# Substitutions in a minibinder against histidinol-phosphate aminotransferase

The target is histidinol-phosphate aminotransferase from Pseudomonadota.

Target sequence: MKFRSTLAQLRAFDPPAALRDTTRPLLNLALNENSLGSSPAVAAAVAAALPQLHRYPPTFSDALRQALARRHGVAADRFLVGNGIFELLGLITQAFVAEGDEVVIPTPSFGWYAISARAAGARIVAVPLAAHAIDLDAVAAAVTPATRLVWLCNPHNPMGSLVAAGAIRRLLERLPADVAVVLDEAYAEYARPADLPDSAHWIDEHPNLIVLRTFSKAFGLAGLRVGYAIASPPAVRELGKLKSPPNVNSLAQVAALAALGDEDFLRRSVATVHEAARAYPGFCASRGLGYVPTHANFVMIDLGQDGDAAATEFLRQGIVIRSGSEIGLPSWIRVTLGLEHENRRVFELIDTLLAARRDGAAH

Starting binder sequence: MEKLTLNEAYELFRKEFIAFYEEYLDEDLDARDAPYGITSPILKDEDGNDYIEVAFYAPKAERTIRVYLK

All structures and binding outcomes described here are computed predictions, not measurements.

## R32A

R32A appears highly detrimental to predicted binding. In the starting design, our first parent, binder loop residue Arg32 hydrogen-bonds to the backbone of target Tyr190 and lies against target Arg192, Thr294 and His295. The mutant cannot be placed reliably on the target. Alanine probably lacks the reach for these contacts, which seem to outweigh any repulsion between the two arginines.

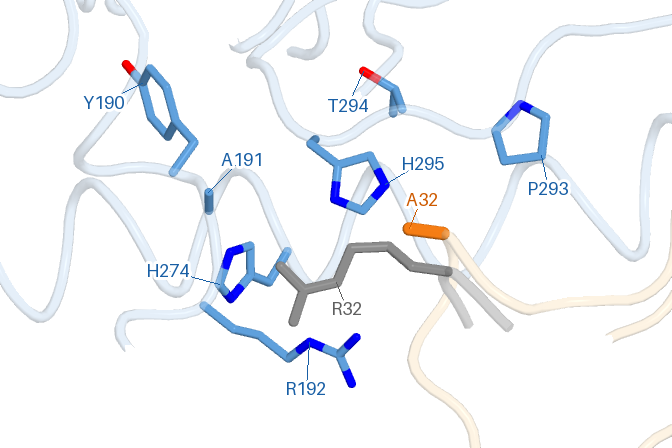
R32A with target Tyr190, Arg192, Thr294 and His295, showing the old side chain in gray, the new one in orange and target residues in blue. Only one of the repeated predictions is pictured each time, with dashes for its possible hydrogen bonds; the text counts only contacts that most of the models share.

## Y10E

Our model estimates that Y10E diminishes binding. Tyr10, in the binder's first helix, hydrogen-bonds to target Asp302 and Ser331 and rests against Asp302 and Gly304. The mutant's position is uncertain, but losing the ring and bringing a negative charge near Asp302 are both plausible costs.

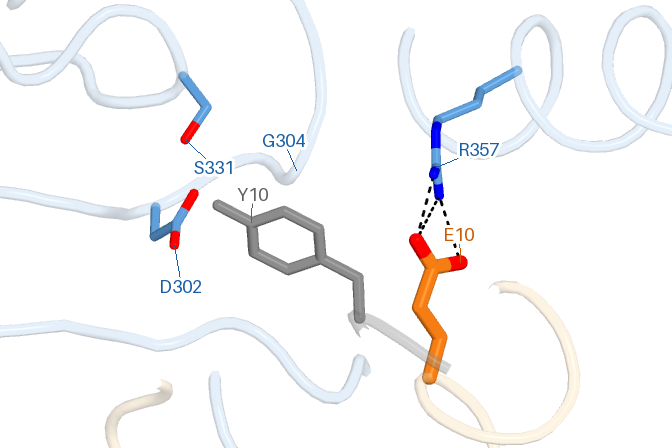
Y10E with target Asp302, Gly304 and Ser331.

## R14G and I38L

Following R14G and I38L, predicted affinity decreases sharply relative to the parent. Binder Arg14, in the first helix, contacts target Arg287 and Gly288, while binder Ile38, in the first strand, contacts target Ala131 and His132. No dependable complex emerges. Glycine removes a side chain and may loosen the helix, and leucine branches differently from isoleucine, but the two effects cannot be separated.

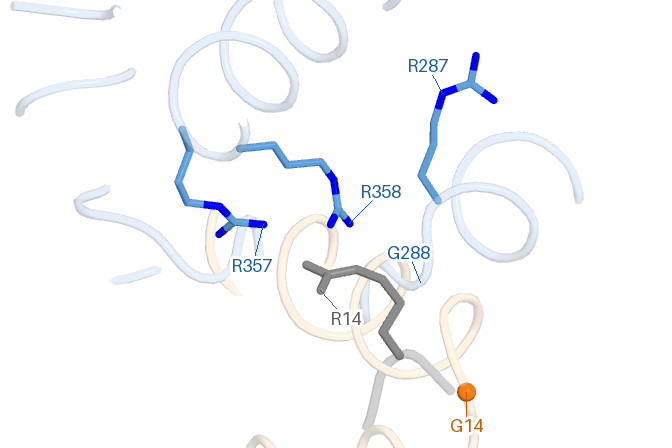
R14G, overlaid on the parent's pose, with target Arg287, Gly288 and Arg357.

## Y36R

Y36R appears very harmful to modelled binding. In the binder's first strand, Tyr36 sits against target Tyr291 and Pro293. The mutant has no well-defined placement, perhaps because a flexible, charged side chain matches these two rings poorly.

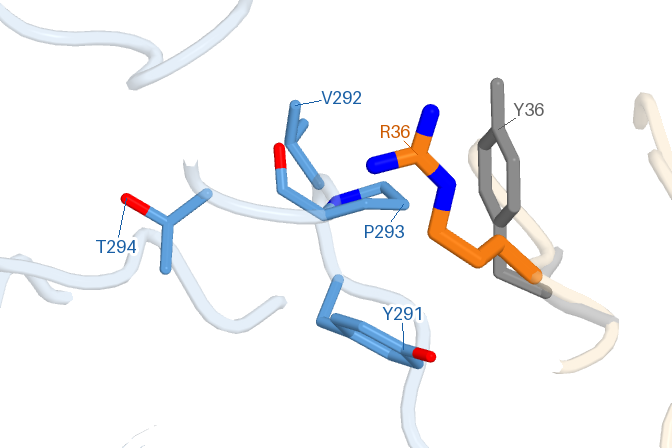
Y36R, overlaid on the parent's pose, with target Tyr291 and Pro293.

## G37N

The model estimates that G37N weakens binding. Binder Gly37, also in the first strand, forms a backbone-to-backbone hydrogen bond with target Tyr291. Such a close approach may leave little room for a side chain, although the mutant complex is too uncertain to confirm this.

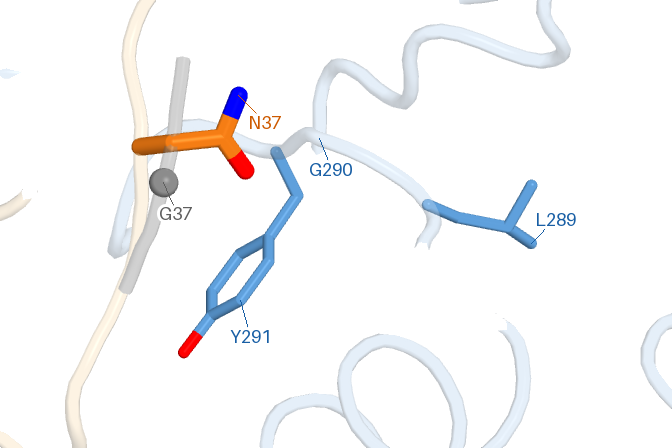
G37N, overlaid on the parent's pose, with target Leu289, Gly290 and Tyr291.

## A31Y

Following A31Y, predicted affinity increases greatly over that of the parent. Binder loop residue Ala31 touches only target Arg278, whereas tyrosine extends along the target helix to His274, Ala277 and Arg278. The ring probably buries surface that a methyl group leaves exposed. This mutant becomes the parent.

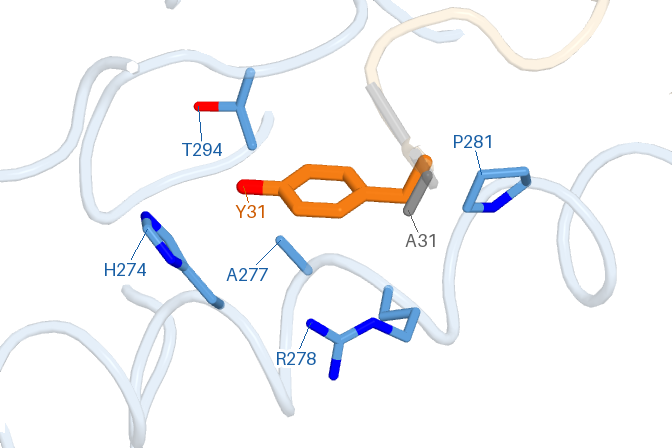
A31Y with target His274, Ala277 and Arg278.

## D30E and Y57Q

Together, D30E and Y57Q appear inconsequential for predicted binding. Either acid at binder loop position 30 forms a salt bridge with target Arg192. Tyr57, in the binder's third strand, only grazes target Ala131, and glutamine makes no lasting contact, so little changes at either site. The parent is retained.

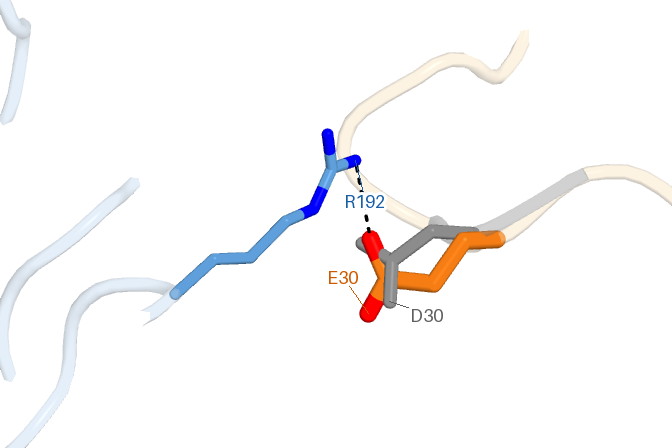
D30E with target Arg192.

## L25F and D33E

Our model estimates that L25F with D33E boosts binding. Both lie in binder loop positions. Neither leucine nor phenylalanine at 25 contacts the target consistently, and Glu33 keeps the salt bridge that Asp33 makes with target Arg192.

Elsewhere, binder Ile18 gains contact with target Gly288, binder Tyr10 loses its hydrogen bond to target Asp302, and binder Phe13 loses contact with target Gly288 and Leu289. These mixed changes do not readily explain the gain. Both substitutions pass into the new parent.

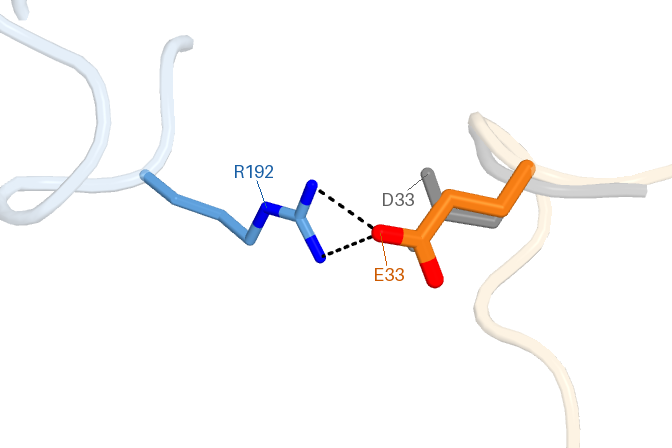
D33E with target Arg192.

## F13Y and E33D

With F13Y and E33D, computed affinity falls far below that of the parent. In the binder's first helix, Tyr13 keeps phenylalanine's contact with target Gly290 and adds a hydrogen bond to its backbone. Binder Asp33 preserves the salt bridge to target Arg192, while binder Ile18 and Asp30 gain packing against target Ser286 and Arg192, respectively. The contacts leave the loss unexplained: an added hydrogen bond need not mean a better design.

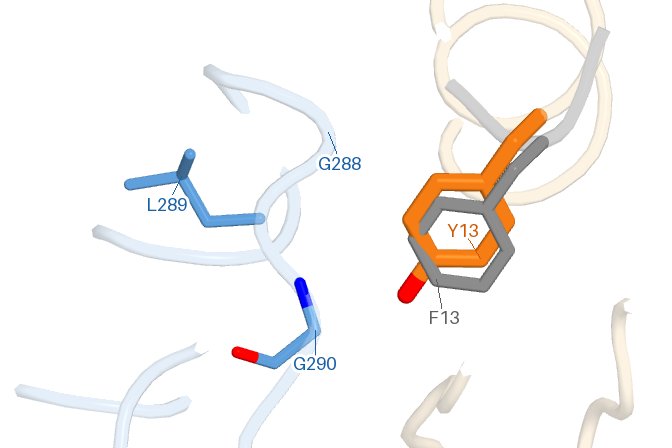
F13Y with target Gly288, Leu289 and Gly290.

## E33D

E33D alone appears to make little difference to predicted binding, and the parent keeps Glu33. Either acid in this binder loop pairs with target Arg192, so side-chain length seems unimportant.

This mutant also helps to interpret the previous two. It points to F13Y as the cause of the large loss, possibly because the hydroxyl is costly to accommodate. It likewise suggests that L25F supplies the earlier gain, perhaps indirectly through the binder's own structure.

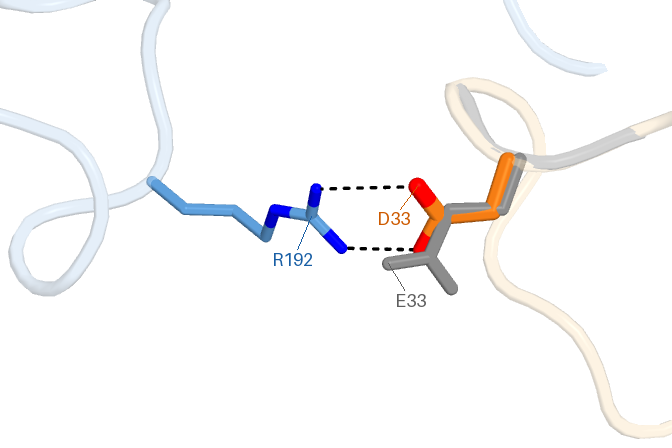
E33D with target Arg192.

## R32E

The model estimates that R32E greatly diminishes binding. In the current parent, Arg32 hydrogen-bonds to target His274 and the Tyr190 backbone, and lies against Arg192 and His295. Glutamate still touches His295 but loses both hydrogen bonds and sits near the negative charge of target Asp195. It gains a salt bridge to Arg192 while binder Glu33 loses its own, so the charge reversal seems merely to trade one ion pair for another.

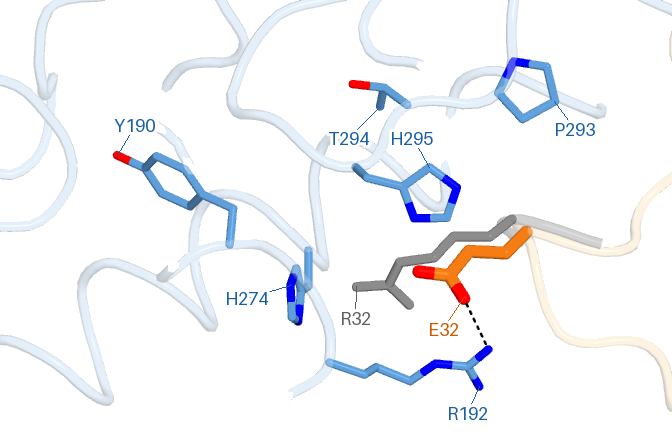
R32E with target Tyr190, Arg192, His274 and His295.

## Y21F and G37A

Following Y21F and G37A, predicted affinity drops steeply relative to the parent. Phe21, in the binder's first helix, meets target Pro281 and Ala285 as tyrosine does, and binder Ala37 keeps the backbone bond to target Tyr291.

However, binder Phe13 and Ile18 lose contact with target Gly290 and Gly288, respectively, and binder Thr39 loses its backbone hydrogen bond to target His132. Binder Asp30 gains packing against target Arg192. The new methyl group may disturb the fit, consistent with G37N, but Y21F could also contribute.

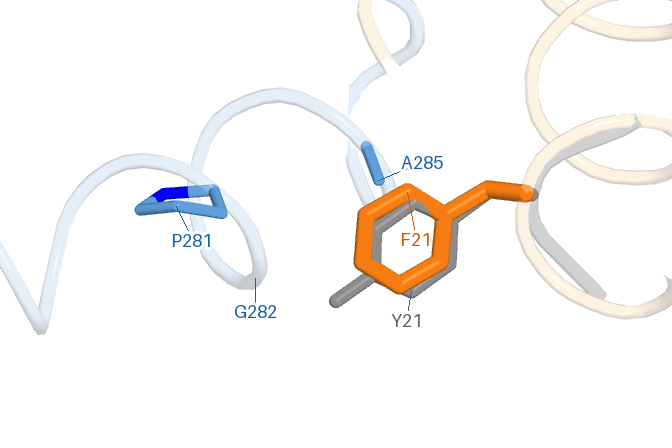
Y21F with target Pro281, Gly282 and Ala285.

## R32D

R32D appears detrimental to predicted binding. Like glutamate, aspartate in this binder loop touches target His295, approaches Asp195 and takes over the Arg192 salt bridge from binder Glu33. The hydrogen bonds to target Tyr190 and His274 again disappear. All three replacements suggest that arginine's reach and hydrogen-bond donors matter more than relief of its repulsion with Arg192.

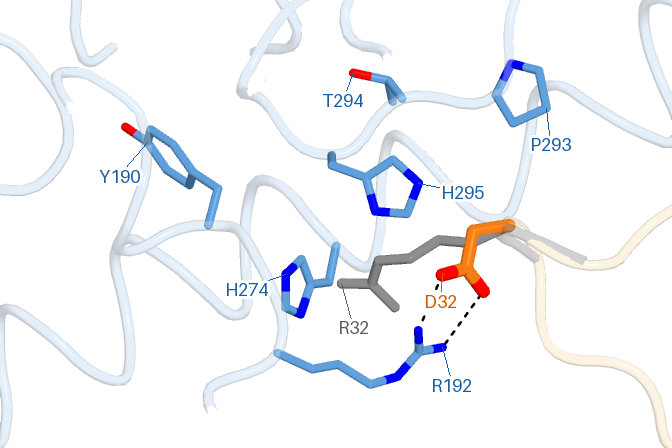
R32D with target Tyr190, Arg192, His274 and His295.

## I18V

Our model estimates that I18V reduces binding. Ile18, in the binder's first helix, rests on target Gly288, whereas valine only brushes target Ala285. Being one carbon smaller, valine probably cannot span the gap to the glycine.

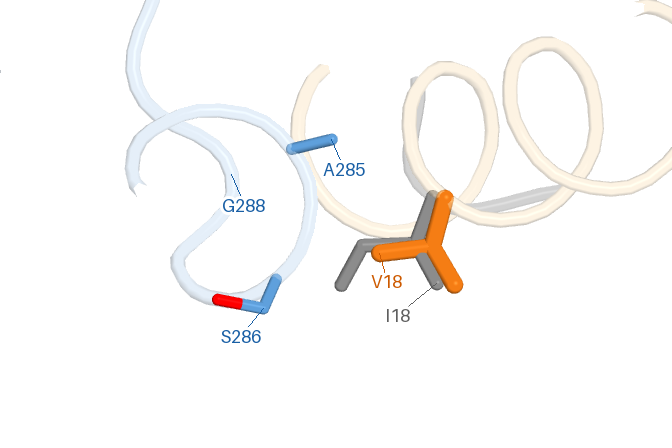
I18V with target Ala285, Ser286 and Gly288.

## G37P and T39H

After G37P and T39H, expected affinity is far lower than the parent's. In the binder's first strand, Pro37 touches target Gly290 but loses the backbone bond to Tyr291, consistent with proline's lack of an amide hydrogen. Binder Thr39 hydrogen-bonds to target His132 and Asp302, whereas histidine finds no stable partner.

The binder also shifts, and its Tyr10, Phe13 and Phe17 lose contact with target Gly304, Gly290 and Leu289, respectively. Either substitution, or both, could be responsible.

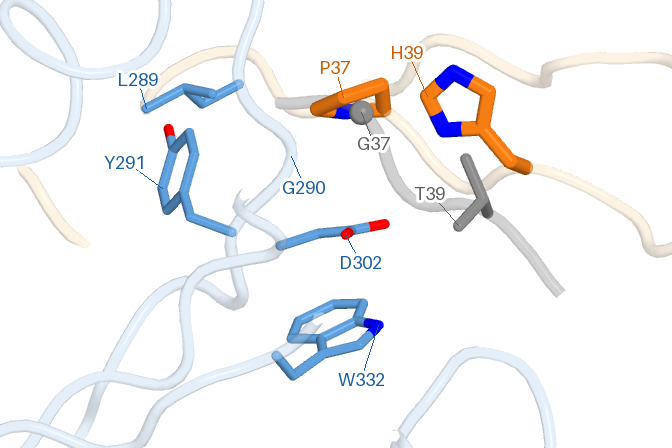
G37P and T39H with target Gly290, Tyr291, Asp302 and Trp332.

## I38T

I38T appears beneficial to predicted binding. In the binder's first strand, Ile38 lies against target Ala131 and His132. Threonine hydrogen-bonds to His132 and contacts both His132 and Trp332. Binder Thr39 exchanges its backbone hydrogen bond to His132 for bonds to target Asp302 and Trp332, and binder Tyr57 settles against target Ala131. Threonine probably suits this site because it keeps a strand-favoring branched shape while adding a hydroxyl. The substitution is carried forward.

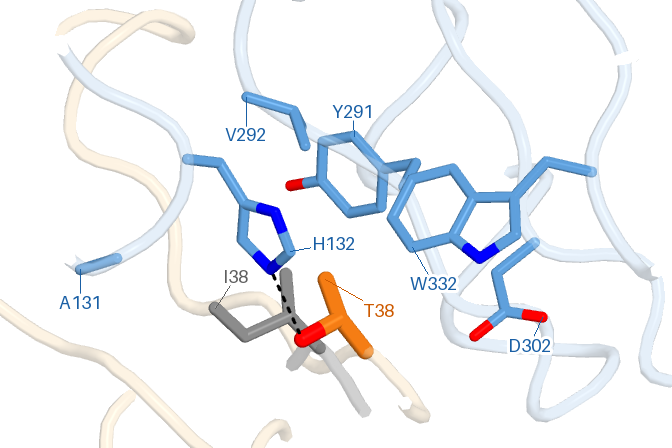
I38T with target Ala131, His132, Asp302 and Trp332.

## The final design

The best design combines L25F, A31Y, D33E and I38T. It is predicted to bind far better than the starting design, and its interface is modelled with confidence.

Final binder sequence: MEKLTLNEAYELFRKEFIAFYEEYFDEDLDYREAPYGTTSPILKDEDGNDYIEVAFYAPKAERTIRVYLK

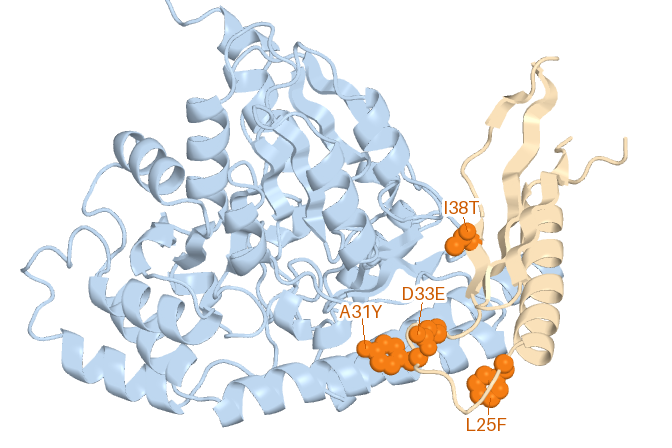
The final complex, with the target pale blue, the binder pale orange and side chains that differ from the start as orange spheres.

## What this target wants from a binder

In the binder's loop, the predictions favor tyrosine at 31 to cover target Ala277 and Arg278, and arginine at 32 to reach target His274 and His295. Either acid serves at 33 opposite target Arg192. Phenylalanine at 25 seems helpful despite making no persistent target contact.

Along the first strand, they favor an aromatic ring at 36 against target Tyr291 and Pro293, and glycine at 37 for backbone pairing with Tyr291. Threonines at 38 and 39 supply hydrogen bonds to target His132, Asp302 and Trp332.

In the first helix, the favored design lays large side chains over small target residues. Binder Tyr10 covers target Gly304, while binder Phe13, Arg14, Phe17, Ile18 and Tyr21 line the target stretch from Pro281 to Tyr291.

The predictions disfavor alanine or an acid at binder position 32, glutamate at 10, tyrosine at 13, valine at 18, arginine at 36 and asparagine at 37. The pairs R14G with I38L, Y21F with G37A, and G37P with T39H also fare poorly, although the share of each substitution remains unknown.